A nanobody against an archaeal polymerase nucleotidyl transferase domain

The target is the polymerase nucleotidyl transferase domain-containing protein of a Candidatus Woesearchaeota archaeon.

Target sequence: MDRKRIREVKGCLEKGFLRFVETIKKRFDAKVLLFGSRAKGECFEFSDYDVIVISNKFHGIPWHKRISDIVKYWRLNKDLHVLPYTKKEFEKKKTMRTIVQVAAKEGFYL

Starting nanobody, numbered sequentially along the chain: QVQLQESGGGLVQPGGSLRLSCAASGSSGRPYIMGWYRQVPGKERELVATIYSNGYLDFADSARGRFTISRGNAKNTVYLQMNNLKPEDTAVYYCWSFWMSGGAESTWGQGTQVTVSS

Here is the predicted structure of the unmutated complex.
């Protein structure tokens, strides 16, 4: 990923989103992968935030509880789409024809 | 309060098909996620398939390739099409919805029995 794209993507992200990401990274010892239109540097006012949250702290935690544990920190008046996986789950889904494969190829790590 | 109404369960022979449906009522919005879990007695519920409000899908490995999940034209309705059913698919299937309101709430249906037996 070149330096111009990095600046465009980060410049397109709201401060509240960046605070949310920092909270998730600390709370879950997580990596956060931004994907979708904002990962392409598109600053549309109503664009969704699409993220994969990767954390081994999700091991043994049901999918629905992972979602609720993450979204309780969301404060923006924008749509958030979060896909929470362990590292092992992420690596497996990355090898299949899934949205995870697309995100792994085109996404931006925060 | 949000309520979920499941239907479509039943008895089917191996190799057969069933279509489960779930309708959410009691809210004026679209749920953030709807989907299906299943539970075999003595085990915890496991995810089968989910659909996000924007159309993103996720499937358990056991369901991939045999099951499809779709949203109906009616607001807050989802379907689980189950093809090539196997005895190990026998379970109680629960509809699940998650709402991103201020409290972030998860709601479960009462369950519908699916039995795959010759």
């Amino acid at each position: 990923m070149d330096r111009k794209r990095i600046r465009e993507v980060k410049g397109c992200l709201e401060k509240g989103f960046l605070r949310f990401v920092e909270t998730i990274k600390k709370r879950f010892d997580a990596k956060v992968l931004l994907f979708g239109s904002r990962a392409k540097g598109e600053c549309f006012e109503f664009s969704d935030y699409d993220v994969i949250v990767i954390s081994n702290k999700f091991h043994g935690i049901p999918w629905h509880k992972r979602i609720s544990d993450i979204v309780k920190y969301w404060r923006l008046n924008k749509d958030l789409h979060v896909l929470p996986y362990t590292k092992k789950e992420f690596e497996k889904k990355k090898t299949m024809r899934t949205i995870v494969q697309v995100a792994a190829k085109e996404g931006f790590y925060l | 309060q949000v309520q979920l109404q499941e239907s479509g369960g039943g008895l089917v022979q191996p190799g057969g098909s069933l279509r489960l449906s779930c309708a959410a009522s009691g809210s004026s919005g679209r749920p953030y996620i709807m989907g299906w879990y299943r539970q075999v007695p003595g085990k915890e519920r496991e995810l089968v398939a989910t659909i996000y409000s924007n159309g993103y899908l996720d499937f358990a490995d056991s369901a991939r390739g045999r099951f499809t999940i779709s949203r109906g034209n009616a607001k807050n309705t989802v379907y689980l099409q189950m093809n090539n059913l196997k005895p190990e698919d026998t379970a109680v299937y629960y509809c699940w919805s998650f709402w991103m309101s201020g409290g972030a709430e998860s709601t479960w249906g009462q369950g519908t029995q699916v039995t795959v037996s010759s």

Binding was never measured, and every structure and effect described here comes from prediction.

1. With asparagine in place of Tyr32 in CDR1 and tyrosine in place of Phe98 in CDR3, the mutant is predicted to bind about as well as the starting design, our template. Asn32 gives up the tyrosine's contacts with target Ile67, Leu80, His81 and Val82 and hydrogen-bonds to target Asp79 instead. Tyr98 still covers target Ile67 and Val71 but leaves Ser68. Gains and losses may cancel, and neither substitution is kept.

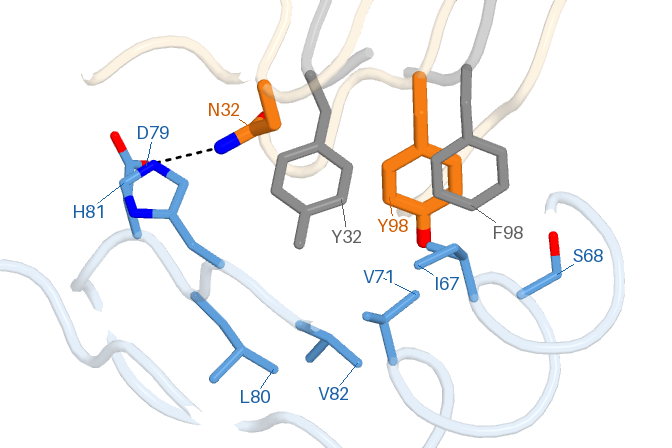
Asparagine for Tyr32 and tyrosine for Phe98 near target Ile67, Val71, Asp79 and Leu80, with old side chains gray, new ones orange and target residues blue. These views use one predicted model apiece and draw its polar contacts as dashes; the discussion ignores those that don't recur across predictions.

2. With alanine in place of Pro31 in CDR1 and asparagine in place of Ser106 in CDR3, predicted affinity rises. Neither residue at 31 makes lasting contact with the target. Ser106 only grazes target His64, whereas the longer asparagine rests against it. That is the visible gain, though removing the proline could also matter through the shape of its loop. Both substitutions enter the template.

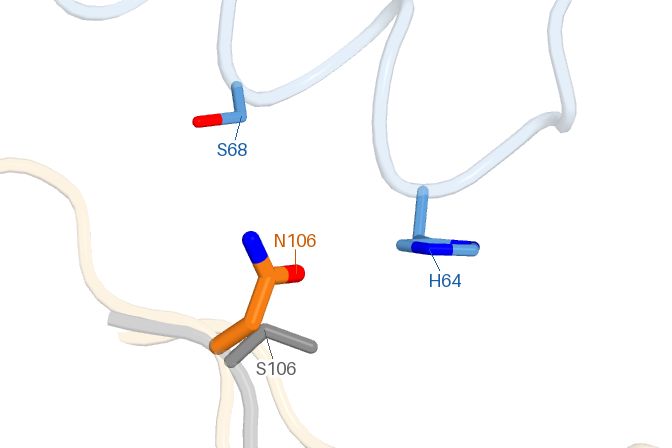
Asparagine for Ser106, with target His64 and Ser68.

3. The mutant with glutamine in place of Tyr32 behaves in the model as an improved binder. In this template the tyrosine merely leans on target Leu80, while glutamine hydrogen-bonds to the Leu80 backbone and to target His81. The exposed backbone of this target loop and the histidine beside it seem better served by a flexible amide than by a ring. Gln32 is carried forward.

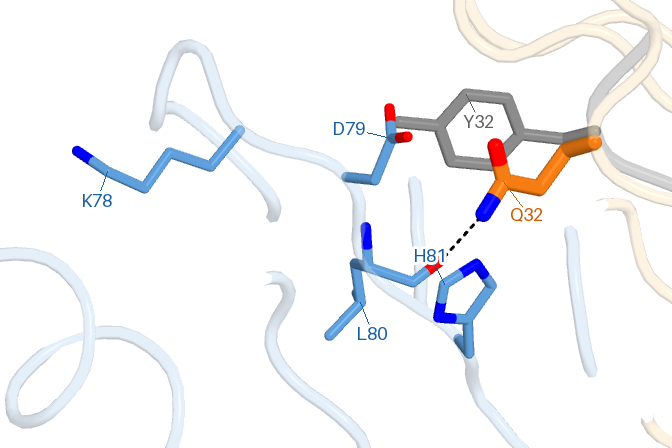
Glutamine for Tyr32, with target Asp79, Leu80 and His81.

4. Against the template, the mutant with threonine in place of Trp96 in CDR3 is expected to be the weaker binder. The indole lies against Trp63 and His64 on a target helix, and threonine is too short to hold either. Binder Ile33 and Thr50 pick up contact with Trp63, but apparently cannot replace the broad aromatic surface. Trp96 stays.

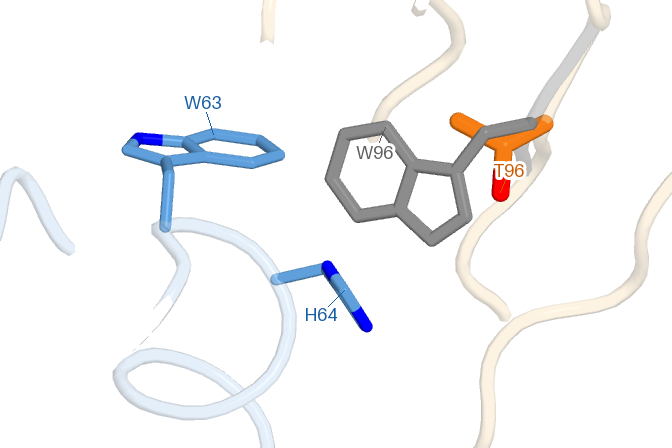
Threonine for Trp96, with target Trp63 and His64.

5. With tryptophan in place of Gln32, the computed affinity falls. The indole settles against target Asp79 and Leu80, but the hydrogen bonds to the Leu80 backbone and His81 disappear, and binder Tyr52 loses touch with target Trp63. As with the original tyrosine, bulk looks a poor exchange for polar pairing here. The template keeps glutamine.

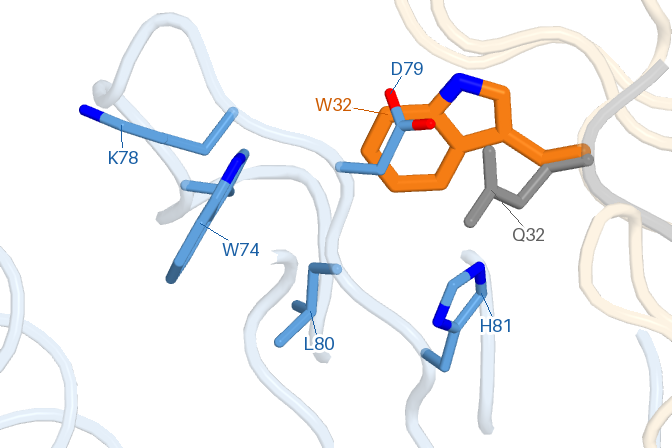
Tryptophan for Gln32, with target Asp79, Leu80 and His81.

6. The mutant with lysine in place of Tyr52 in CDR2 is modelled as a severely compromised binder. Lysine preserves the hydrogen bond to the backbone of target Val82 and touches Leu83, but loses the ring's packing against target Trp63, His81 and Val82. Nearby, binder Tyr56 lets go of target Asp50 and His81. A slender, charged chain probably cannot fill this largely hydrophobic site or support its neighbours, and it is dropped.

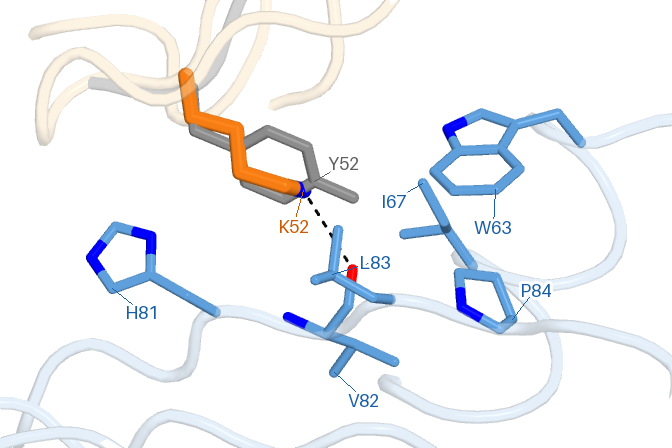
Lysine for Tyr52, with target Trp63, His81, Val82 and Leu83.

7. With valine in place of Phe98, the mutant is expected to bind far more weakly than the template. Phenylalanine spans Ile67, Ser68 and Val71 along the target helix, while valine reaches only Ile67. CDR1 also rearranges: binder Arg30 forms a salt bridge with target Asp79, and Gln32 loses its hydrogen bonds. Hydrophobic character alone seems insufficient without the reach of a ring, so Phe98 remains.

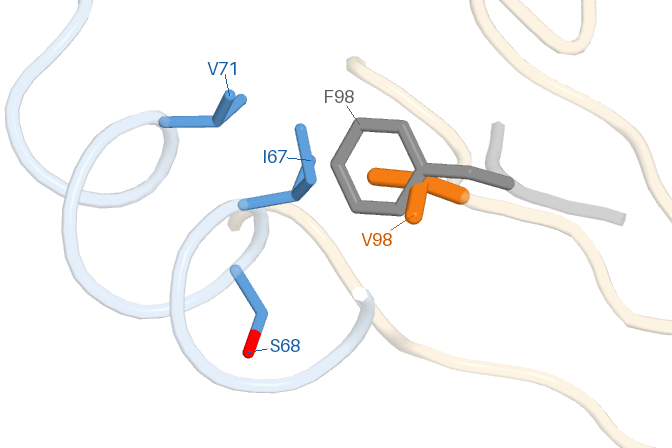
Valine for Phe98, with target Ile67, Ser68 and Val71.

8. With lysine in place of Ile33 in CDR1, predicted affinity falls steeply. The isoleucine sits against target Ile67. The mutant complex cannot be placed reliably, so its contacts offer no explanation, though burying a charge against that nonpolar side chain would plausibly be costly. Ile33 is retained.

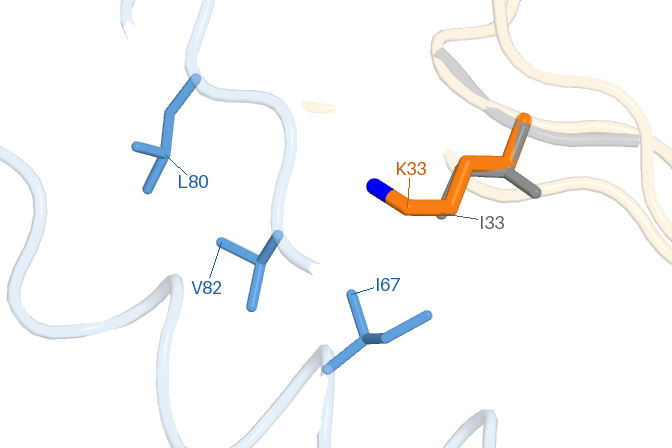
Lysine for Ile33, with target Ile67, Leu80 and Val82.

9. The mutant with lysines in place of both Tyr52 and Ala104, the latter in CDR3, behaves in the model as a compromised binder. Lys52 again loses the aromatic packing and unsettles binder Tyr56. Lys104 keeps the alanine's contact with target Val71 and adds a hydrogen bond to the backbone of target Trp74, although it comes near the like charge of target Arg75. The loss is smaller than with Lys52 alone, suggesting that Lys104 partly compensates. Neither is kept.

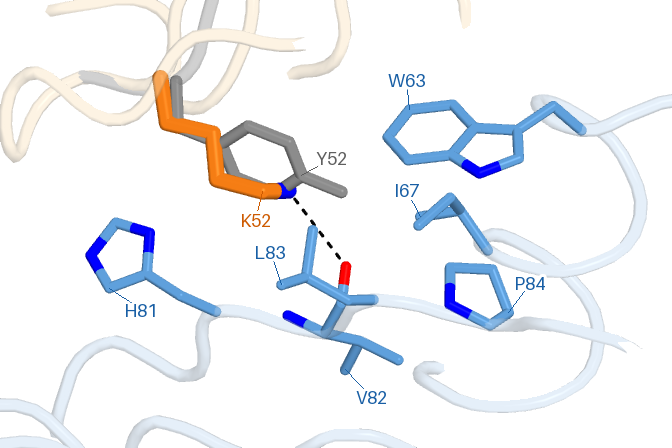
Lysine for Tyr52 in the double mutant, with target Trp63, His81, Val82 and Leu83.

10. Compared with the template, the mutant with lysine in place of Ser53 in CDR2 is predicted to be the stronger binder. Serine just brushes target His81, whereas lysine reaches target Asp79 and forms a salt bridge. The likely difference from the lysine next door at 52 is that this one finds an acidic partner and sacrifices almost no packing. Lys53 joins the template.

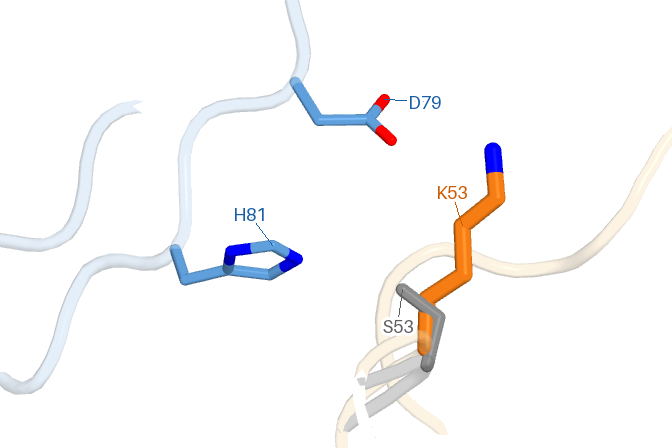
Lysine for Ser53, with target Asp79 and His81.

11. With histidine in place of Tyr56 and isoleucine in place of Leu57, both in CDR2, the computed affinity stays about where it was. Histidine loses the tyrosine's packing against target Asp50 and His81, but still touches target Phe35 and Ile99 and hydrogen-bonds to Asp50. Binder Asn54 now bonds to Asp50 too. Either residue at 57 only skims Ile99. A smaller ring that can donate a hydrogen bond seems adequate at 56, but the template is unchanged.

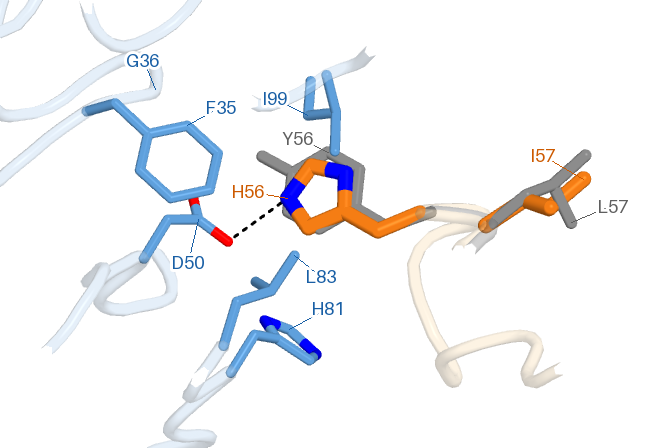
Histidine for Tyr56 and isoleucine for Leu57, with target Phe35, Asp50, His81 and Ile99.

12. The mutant with aspartate in place of Tyr56 and leucine in place of Asn106 is predicted to be a badly impaired binder. Asp56 retains only target His81, losing Phe35, Ile99 and the hydrogen bond to Asp50, which its charge would tend to repel. Leu106 touches target His64 much as asparagine does. Position 56 is therefore the likelier culprit, though the pair is not separated. Both are discarded.

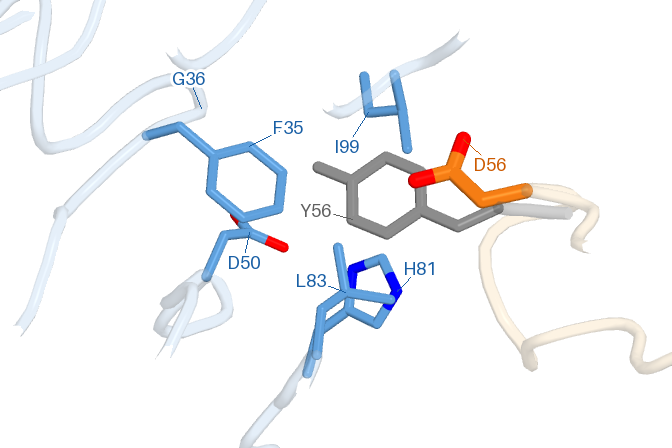
Aspartate for Tyr56, with target Phe35, Asp50, His81 and Ile99.

13. With isoleucine in place of Asp58 in CDR2 and arginine in place of Gly102 in CDR3, the mutant is predicted to bind more strongly than the template. Aspartate hydrogen-bonds to target Tyr85 and forms a salt bridge with Lys93; isoleucine instead nestles against target Trp63 and Leu83. Binder Asp61 takes over the pairing with Lys93, and Tyr52 gains a hydrogen bond to Trp63. Position 102 has no stable target contact before or after. Covering hydrophobic surface while preserving an ion pair could explain the gain, but an indirect effect of arginine is not excluded. Both are carried forward.

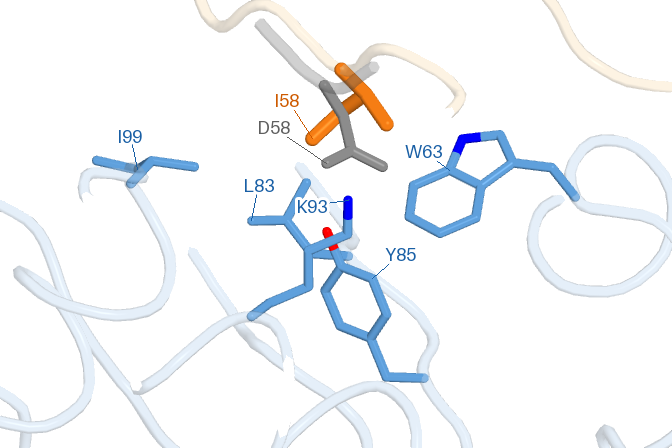
Isoleucine for Asp58, with target Trp63, Leu83, Tyr85 and Lys93.

14. With leucine in place of Ile58 and serine in place of Ala104, predicted affinity holds roughly level. Leucine keeps target Trp63 but not Leu83, and serine keeps target Val71 but not Ser68 or Lys72. These conservative substitutions trim contacts at little apparent cost, suggesting some latitude at both sites. The template stands.

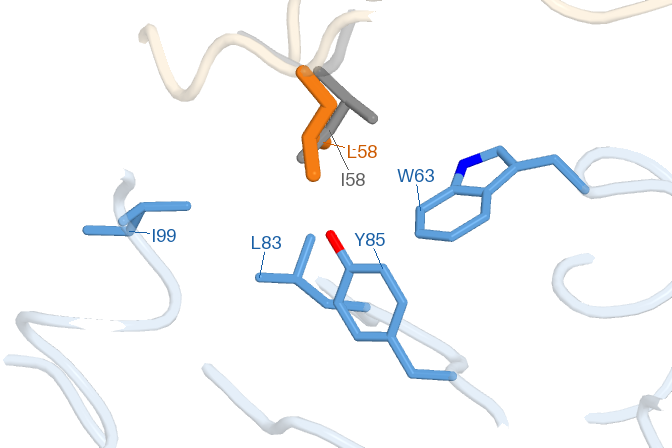
Leucine for Ile58, with target Trp63 and Leu83.

15. The mutant with glycine in place of Tyr52 behaves in the model as a poorer binder. The tyrosine's hydrogen bonds to target Trp63 and the Val82 backbone vanish, along with its packing against His81, Val82 and Leu83. Binder Tyr56 again comes away from target Asp50 and His81. Together with the lysine mutants, this suggests that the ring both grips the target and helps position Tyr56. Tyr52 stays.

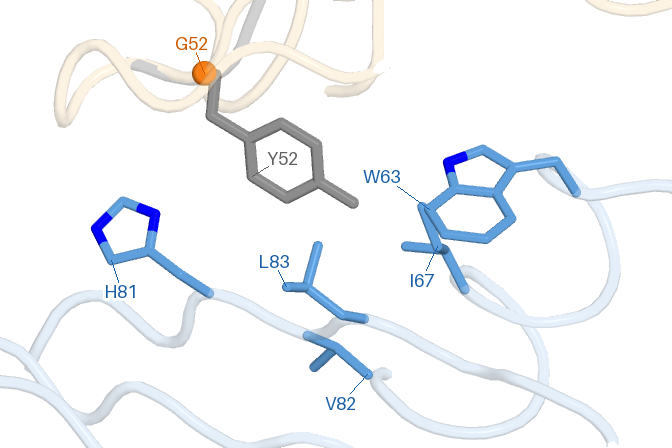
Glycine for Tyr52, with target Trp63, His81, Val82 and Leu83.

16. The mutant with asparagine in place of Gln32 is expected to be about as good a binder as the template. The shorter amide exchanges hydrogen bonds with the target's Leu80 backbone and His81 for one with Asp79, while binder Lys53 packs less closely against that aspartate. The position seems to accept an amide with either set of partners. Glutamine is retained.

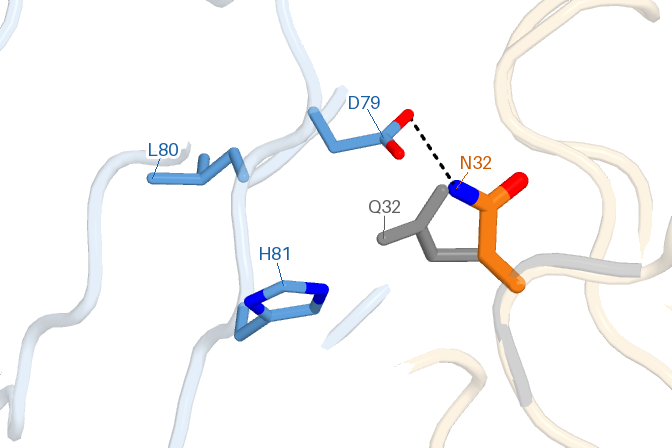
Asparagine for Gln32, with target Asp79, Leu80 and His81.

17. With isoleucine in place of Gln32 and tryptophan in place of Ile58, the computed affinity drops sharply. Ile32 touches target Asp79, but its side chain cannot hydrogen-bond. Trp58 makes only glancing contact with target Trp63, Tyr85 and Lys93, perhaps being too large to sit where isoleucine does, and binder Tyr56 loses its bond to target Asp50. Either substitution could be responsible, and neither is kept.

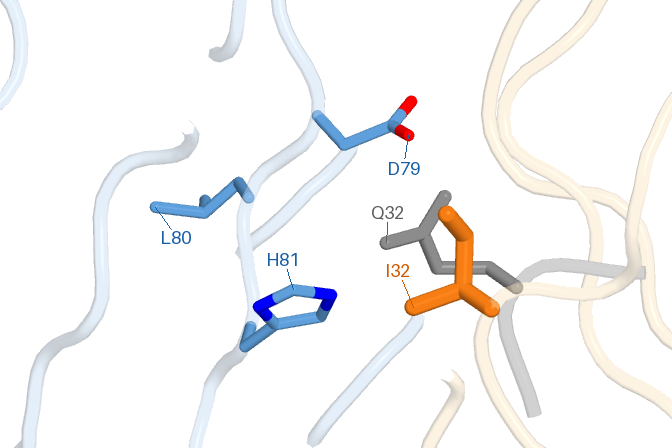
Isoleucine for Gln32, with target Asp79, Leu80 and His81.

The best design is mutant 13, carrying Ala31, Gln32, Lys53, Ile58, Arg102 and Asn106. Its interface is modelled with confidence, and it is predicted to bind far better than the starting nanobody.

Final sequence: QVQLQESGGGLVQPGGSLRLSCAASGSSGRAQIMGWYRQVPGKERELVATIYKNGYLIFADSARGRFTISRGNAKNTVYLQMNNLKPEDTAVYYCWSFWMSRGAENTWGQGTQVTVSS

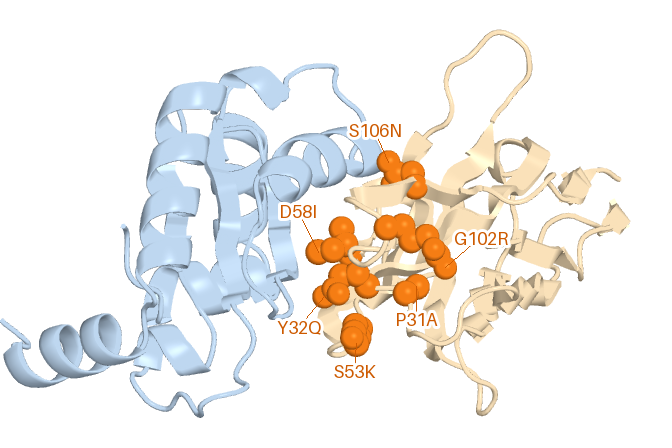
The final complex, with the target pale blue, the binder pale orange and side chains that differ from the start shown as orange spheres.

The predictions favor a binder that covers the target helix from Trp63 to Val71 with large nonpolar surfaces: Trp96 against Trp63 and His64, Phe98 across Ile67 to Val71, and Ile33 beside Ile67. Framework Tyr37, Leu47 and Trp108 also line this helix, though they are never varied. Along the target strand from His81 to Leu83, the predictions favor tyrosine at binder position 52, next to a ring at 56 that can hydrogen-bond to target Asp50.

Around target Asp79 and Leu80 the preference turns polar, with an amide at binder position 32 and lysine at 53. A medium-sized aliphatic residue at 58 and asparagine at 106 also appear suitable, although each arrives with a second substitution. The predictions argue against shrinking the aromatic residues at 52, 96 and 98, putting lysine at 33 or 52, or placing tryptophan at 32. Less certainly, they also disfavor an acid at 56, isoleucine at 32 and a bulky ring at 58.